The target was a rhodanese-like domain-containing protein from an Acidimicrobiales bacterium.

Target sequence: MDTGGGGEPQLRVIDIRPRDDRERTGVIEGSEHIGQLVLEWRLDPDSGASEGTAAHLDDHLVIVCNQGYSSSLAAAQLQQLGFARATDLDGGIEGWIGHGLPVVPPPAAGGGHGAS

Starting nanobody binder, numbered sequentially: QVQLVESGGGLVQAGGSLRLACIASGRTSSIITTAWFRQAPGKEREFVAAIFAIGGPTYYGESVKGRFTISRDNAKNTVYLQMNRLKPEDTAVYFCAAATTIVQRPYVESLYSFWGQGTQVTVSS

Predicted complex (target, then binder):
């Protein structure tokens, strides 16, 4: 039985795409949305972002863009901030769909974190 | 609608290696996370390893880290567990498990909806 969320690393799948792209393709069910421009700030536990988006440095962060290009840069930038387990989704959402994996409509807009 | 069948178990001497396979059938495109758990006689089921779909991260229990490797062959709908430097305490029934959603805590067995019947691994000293 897992007894401690704060001490154990988690998998978080973070879609950095704008809403138009997420509506066009769908999203991975259970993924979070954090816009690319605010990604590092929202994940940094010391940034003053109060909303529970902060990540533990040991978390496995999988960053999703359309084809994998901007997400690999974002993952590298997160690694420089200490998120050693940040990585991109290989091939982005288009690779995910191309392998036949499921998507769902994005959640209704709300929550107010950024430029979506 | 997802069925999992484990194979590759058997008897091996301490220090040896085995490769387990978890072969999925049915609606295999819905599988997002696959994991291995094990249960020794009289013990609770224990997390061994997990793999996220398509290029995602892998996870290992502390007792197997560095010795076991989980990998995926999507063309064959198969997840492998390569077990090296086996010890008698690795003796257990090994179960494959799968989830059709993101499993944020891959070591939590209740988050997996589909389970295989298990394969016995016995490591002699």
């Amino acid at each position: 039985m897992d007894t401690g969320g704060g001490g154990e690393p988690q998998l978080r799948v973070i879609d950095i795409r704008p809403r138009d792209d997420r509506e066009r393709t769908g999203v991975i069910e259970g993924s979070e949305h954090i816009g690319q421009l605010v990604l590092e700030w929202r994940l940094d536990p010391d940034s003053g972002a109060s909303e529970g988006t902060a990540a533990h440095l040991d978390d496995h962060l999988v960053i999703v863009c359309n084809q994998g290009y901007s997400s690999s840069l974002a993952a590298a930038q997160l690694q420089q901030l200490g998120f050693a387990r940040a990585t991109d989704l290989d091939g982005g959402i288009e690779g995910w769909i191309g392998h036949g994996l499921p998507v769902v409509p994005p959640p209704a807009a709300g929550g107010g974190h950024g430029a979506s | 609608q997802v069925q999992l069948v484990e194979s590759g178990g058997g008897l091996v001497q301490a220090g040896g290696s085995l490769r387990l396979a978890c072969i999925a059938s049915g609606r295999t495109s819905s599988i997002i996370t696959t994991a291995w758990f094990r249960q020794a006689p009289g013990k609770e089921r224990e997390f061994v390893a997990a793999i996220f779909a398509i290029g995602g991260p892998t996870y290992y229990g502390e007792s197997v880290k560095g010795r076991f490797t989980i990998s995926r062959d999507n063309a064959k709908n198969t997840v492998y567990l390569q077990m090296n430097r086996l010890k008698p305490e690795d003796t257990a029934v090994y179960f494959c498990a799968a989830a059709t959603t993101i499993v944020q805590r891959p070591y939590v067995e209740s988050l997996y909806s589909f389970w295989g019947q298990g394969t016995q691994v016995t490591v002699s000293s």

All structures and outcomes were computed, with each verdict resting on a score for the predicted interface and not on an experiment.

The starting nanobody served as the initial template, the best design so far. The first mutant carried S30A in CDR1, where the serine grazed target P102. The substitution was predicted to be neutral. Alanine kept the same marginal contact, suggesting that the hydroxyl contributed little.

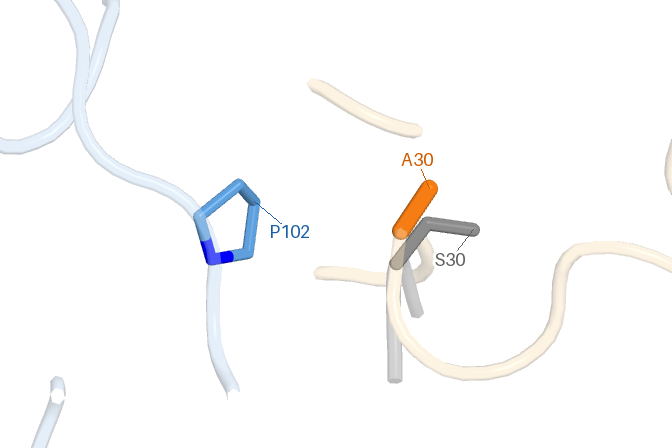
S30A near target P102, with the old side chain in gray, the new one in orange and target residues in blue. Only one of the repeated predictions is pictured each time, with dashes for its possible hydrogen bonds; the discussion ignores those that don't recur across predictions.

R105I replaced a CDR3 arginine that lay against target Q10. By the score, the mutant was equivalent to the template. Isoleucine also rested on Q10, so the contact apparently did not need a positive charge.

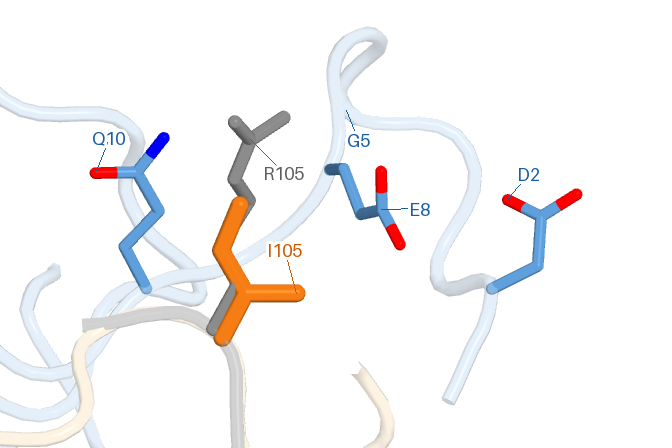
R105I with target D2, G5, E8 and Q10.

R105Y put an aromatic ring in place of the same arginine beside target Q10. The model found this mutant about as likely to bind as the template. Tyrosine retained the contact, and the similar results for charged, aliphatic and aromatic residues pointed to a permissive position.

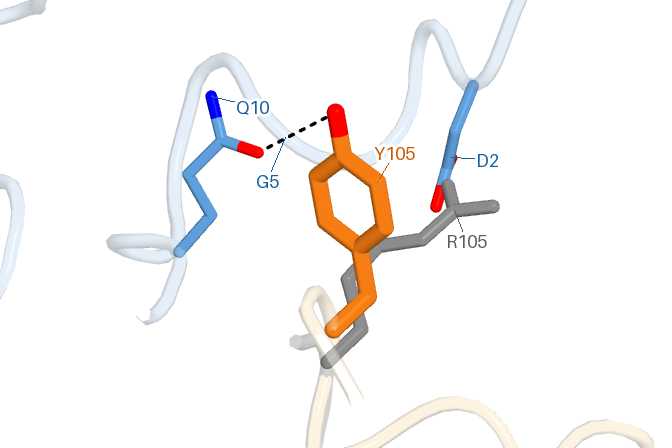
R105Y with target D2, G5 and Q10.

In CDR2, A53G removed a methyl group that sat against target W96. This was predicted to stabilize the complex greatly, and the mutant became the template. Glycine only brushed W96, but contacts appeared elsewhere: binder I32 met target P102, binder F52 met target V62, and framework N74 formed a hydrogen bond to the backbone of target H99. Losing the methyl, or gaining glycine's backbone freedom, may have let the loop settle more closely around the target helix.

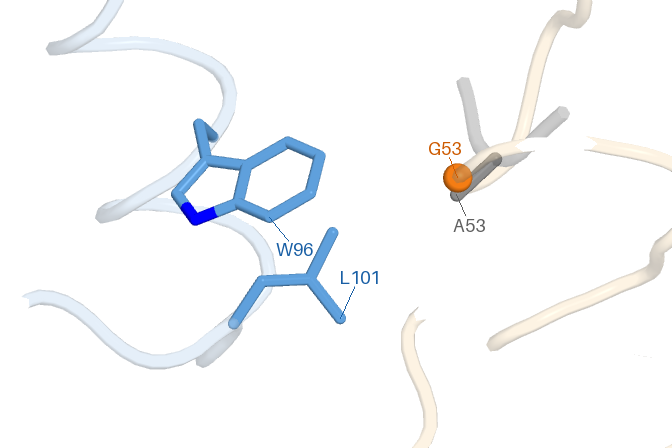
A53G with target W96 and L101.

P57E and R105A were introduced together. In the template, CDR2 P57 lay against target L11, H60 and V62, while CDR3 R105 no longer made a consistent contact. The double mutant was far inferior by the score, and the model could not place it reliably. A carboxylate would suit the largely nonpolar site of P57 poorly, and position 105 had been tolerant, but the two effects were not separated.

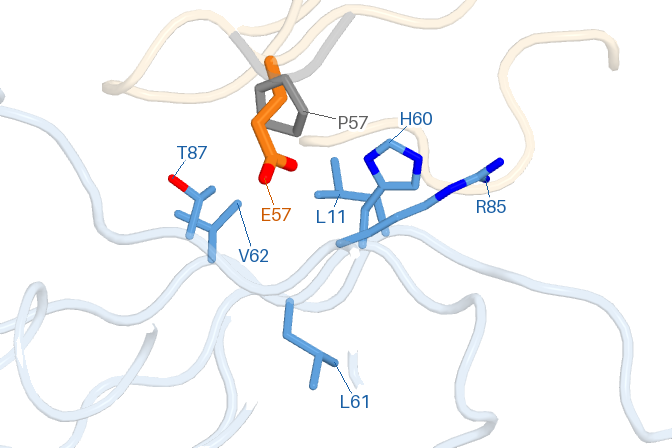
P57E, with the mutant laid onto the template's pose, near target L11, H60, V62 and R85.

Another mutant combined G53M, at the glycine bordering target W96, with Q104I, at a CDR3 residue whose backbone hydrogen-bonded to that of target L11. The pair was predicted to be strongly deleterious. No dependable binding mode emerged. Methionine plausibly crowded a site where glycine had outperformed even alanine, whereas isoleucine could in principle have kept the backbone bond, though neither substitution was tested alone.

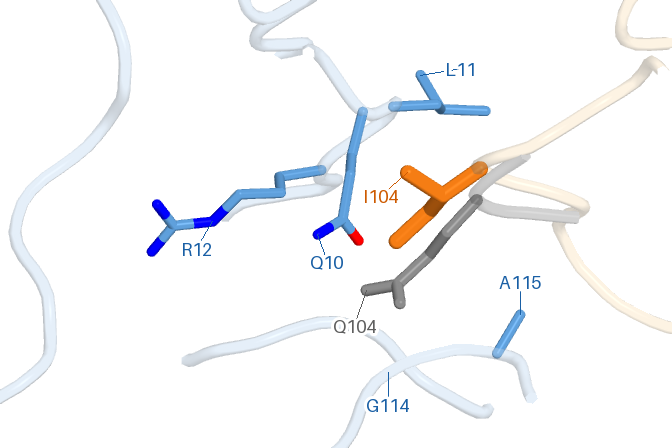
Q104I, with the mutant laid onto the template's pose, near target Q10, L11 and R12.

P57M exchanged the proline on target L11, H60 and V62 for a longer, flexible nonpolar residue. The mutant was much less likely to bind, by the model, and its placement was uncertain. Hydrophobicity alone was evidently insufficient. Proline's compact ring or its restraint of the CDR2 backbone may have been needed, which would also fit the result for the mutant containing P57E.

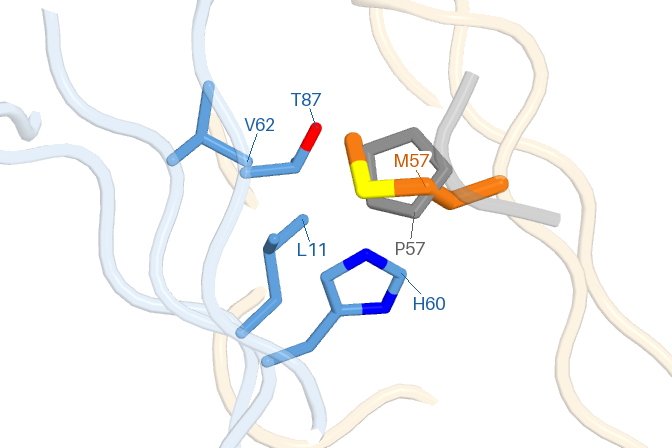
P57M with target L11, H60, V62 and T87.

F52Y added a hydroxyl to the CDR2 ring that nestled among target L11, V13, V62 and W96. It was predicted to destabilize the complex severely, leaving no well-defined arrangement of the chains. This hydrophobic pocket probably offered the hydroxyl neither room nor a hydrogen-bonding partner to repay the loss of water.

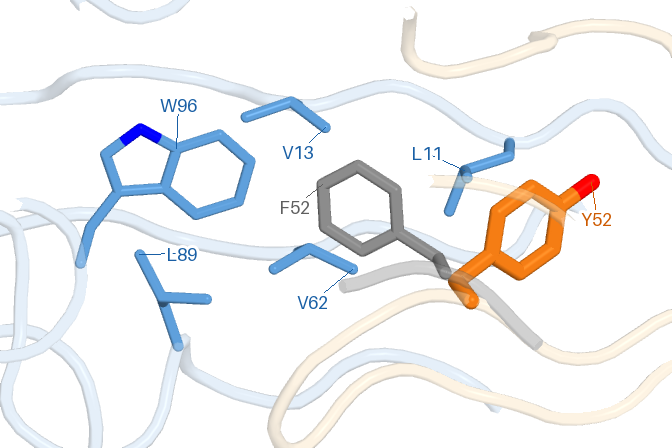
F52Y with target L11, V13, V62, L89 and W96.

I32R and Y59F were then combined. CDR1 I32 rested on target W96 and P102, and CDR2 Y59 on target H60. The mutant proved far inferior by the score and could not be positioned with confidence. A long, charged side chain on a nonpolar patch seemed the likelier cause, although a cost from losing the tyrosine hydroxyl could not be excluded.

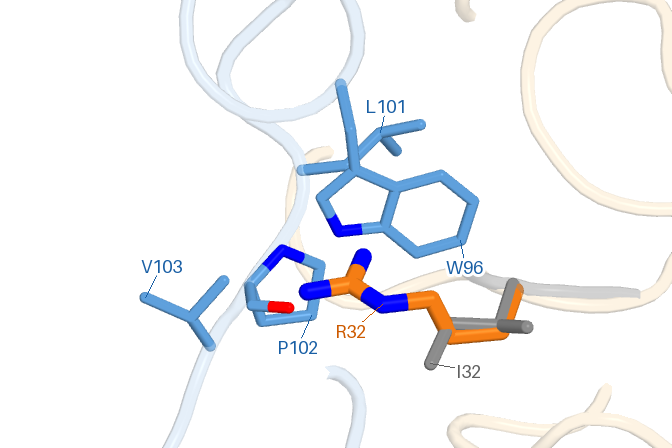
I32R, with the mutant laid onto the template's pose, near target W96, L101, P102 and V103.

Y107G removed the side chain of a CDR3 tyrosine that had no persistent target contact in the template. The predicted effect was neutral. Glycine made no lasting contact either, consistent with a peripheral position. Binder F52 lost its contact with target V62, and binder P57 its contact with target H60, without an evident penalty.

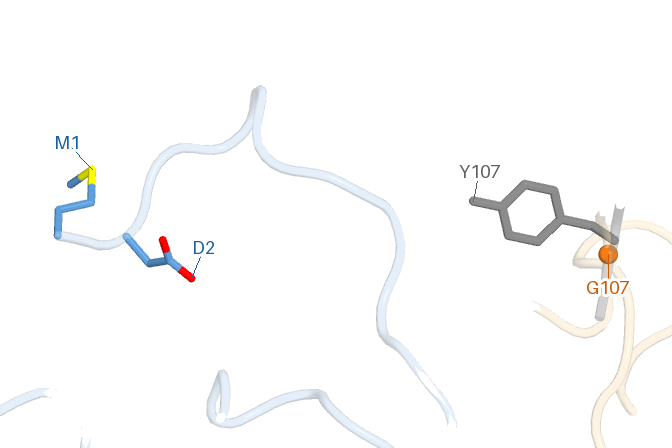
Y107G with target M1 and D2.

I54L shifted the branch point of a CDR2 side chain lying on target H99 and L101. The score did not distinguish the mutant from the template, which was retained. Leucine covered the same residues, and binder Y59 gained a hydrogen bond to target H60. This surface appeared to accept either aliphatic shape.

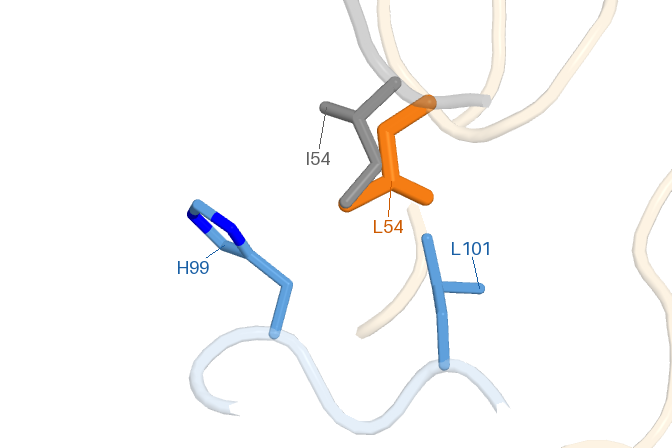
I54L with target H99 and L101.

Y107I placed a branched aliphatic residue at the CDR3 position where tyrosine lacked a regular partner. The predicted stability of the complex was essentially unchanged. Isoleucine skimmed target E8, probably too lightly to matter, and binder F52 again lost contact with target V62.

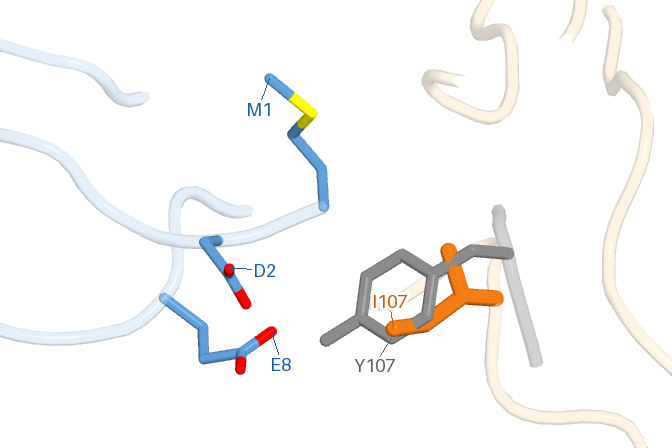
Y107I with target M1, D2 and E8.

Y107D substituted an acid for the same unengaged tyrosine. This mutant was about level with the template by the score. The aspartate lay near the like charge of target E8, but solvent exposure and mobility of the target's N-terminal segment may have softened any repulsion.

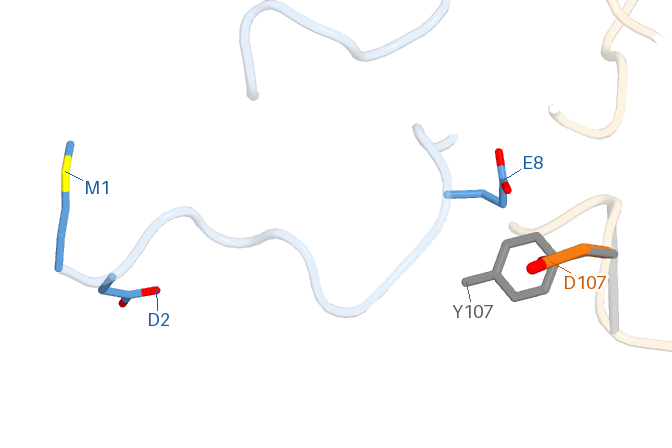
Y107D with target M1, D2 and E8.

V103R changed a CDR3 valine that made only glancing contact with target L11. The substitution was predicted to be deleterious. Arginine touched L11 just as lightly, and binder Y59 gained a hydrogen bond to target H60, so the contacts did not explain the decline. Valine may have favored an extended backbone between the interface residues I102 and Q104 of the binder.

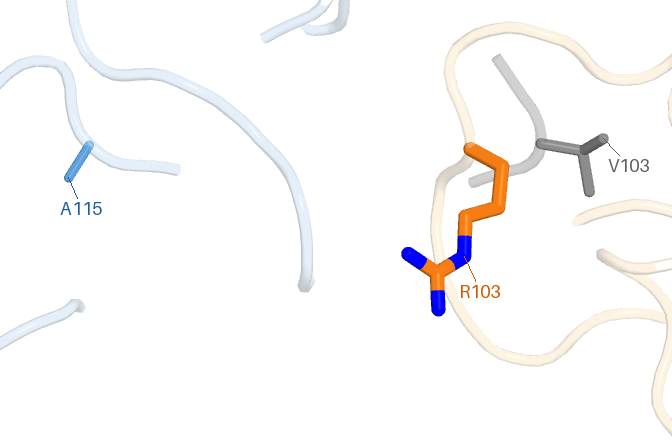
V103R with target A115.

T58P introduced proline into CDR2, where the threonine lay just within reach of target H60. By the model, the mutant was far less likely to bind, and no reliable complex was obtained. Proline lacks an amide hydrogen and restricts the backbone, so it may have distorted the segment that presented binder P57 and Y59.

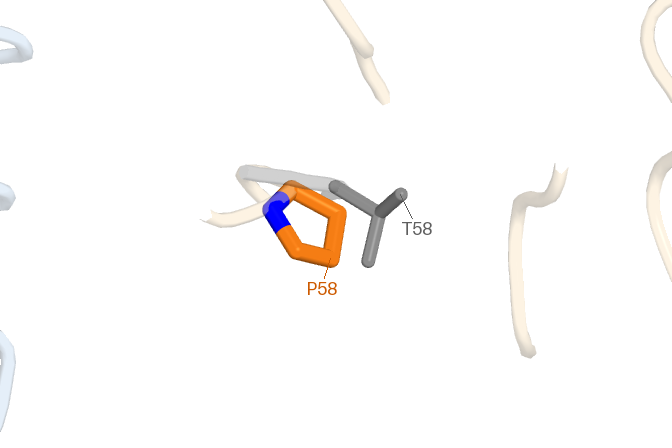
Close-up of T58P, with no target residue near enough to be drawn.

I102M altered the CDR3 isoleucine that fitted against target L11, V13, I28 and G30. A large destabilization of the complex was predicted, and the nanobody's position became uncertain. Methionine is longer, more flexible and unbranched, which suggested that this site preferred a compact, β-branched side chain.

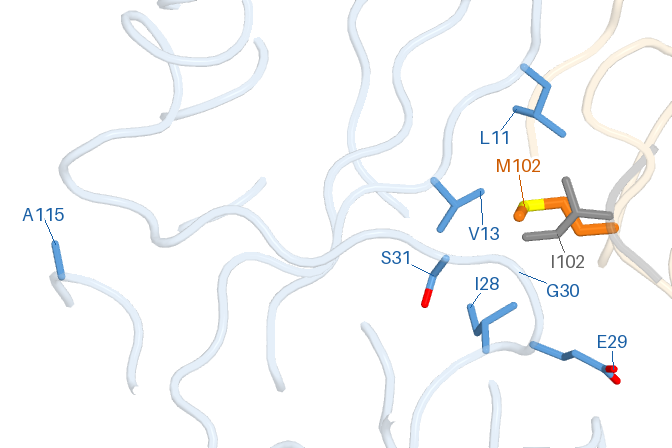
I102M with target L11, V13 and I28 through S31.

Y59L replaced the CDR2 tyrosine resting on target H60. The mutant was superior by the score and became the template, carrying A53G forward. Leucine kept the H60 contact, while binder I102 lost its contact with target L11. These changes did not clearly account for the gain, though a smaller nonpolar side chain may have fitted the histidine better. Neither the ring nor the hydroxyl appeared necessary.

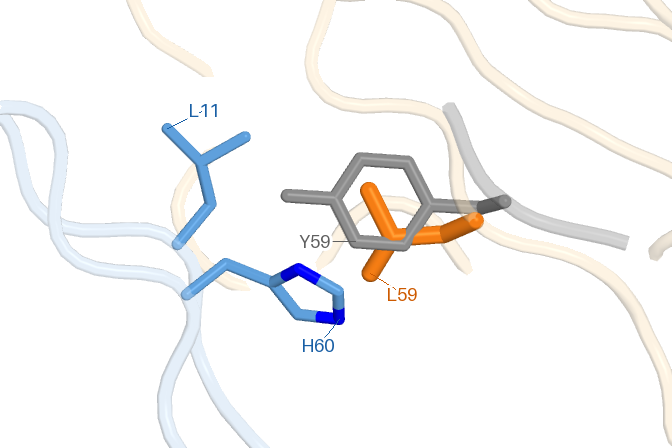
Y59L with target L11 and H60.

T34S and I102V each shortened a side chain by one carbon. CDR1 T34 had no consistent target contact, and CDR3 I102 now lay against target V13, I28, G30 and S31. Together they were predicted to be beneficial, and both were retained. S34 remained out of steady contact, while V102 kept target V13 and G30 and formed a backbone-to-backbone hydrogen bond with target E29. Binder T101 also leaned on E29 and hydrogen-bonded to its backbone, and binder I32 reached target I28. The shorter, still β-branched valine may have let CDR3 approach this target loop, but its effect was not separated from that of T34S.

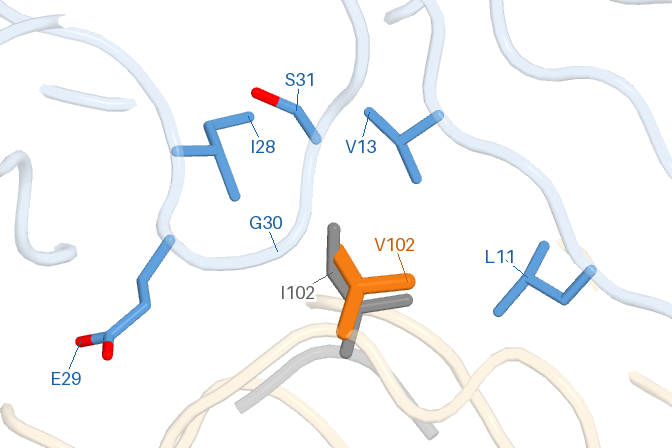
I102V with target L11, V13 and I28 through S31.

The best design overall carried T34S, A53G, Y59L and I102V. It was far superior to the starting nanobody by the score, and its interface was predicted with confidence.

Final sequence: QVQLVESGGGLVQAGGSLRLACIASGRTSSIITSAWFRQAPGKEREFVAAIFGIGGPTLYGESVKGRFTISRDNAKNTVYLQMNRLKPEDTAVYFCAAATTVVQRPYVESLYSFWGQGTQVTVSS

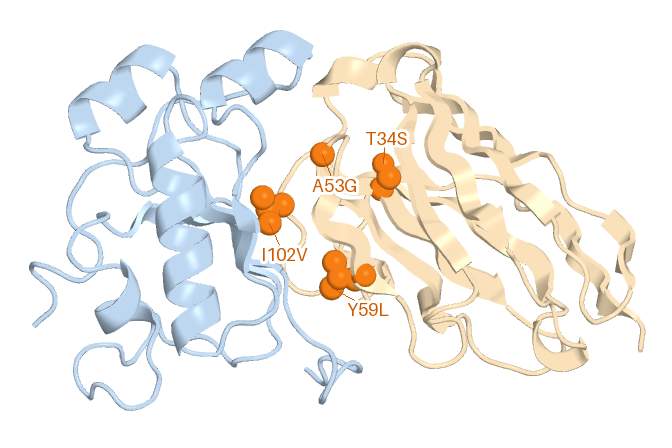
The final complex, with the target in pale blue, the binder in pale orange and side chains that differ from the start as orange spheres.

For this target, the predictions favored closely fitted nonpolar side chains on the surface formed by target L11, V13, I28, V62 and W96. On the binder, that meant phenylalanine at 52, glycine at 53, proline at 57 and a compact β-branched residue at 102, with valine favored in combination with S34. Around this core, the preferred design placed I32 on target I28, W96 and P102, and L59 on target H60, while either isoleucine or leucine at 54 suited target H99 and L101. Hydrogen bonds to the target backbone completed the modelled interface, from binder Q104 to L11, T101 and V102 to E29, and N74 to H99. Binder Q104 also hydrogen-bonded to target E32.

Binder positions 30, 105 and 107 accepted the single substitutions tried without predicted gain. The predictions argued against a hydroxyl on the ring at 52, methionine at 57 or 102, proline at 58 and arginine at 103. Charge at 32 or 57 and bulk at 53 also looked unfavorable, although that evidence came from double mutants.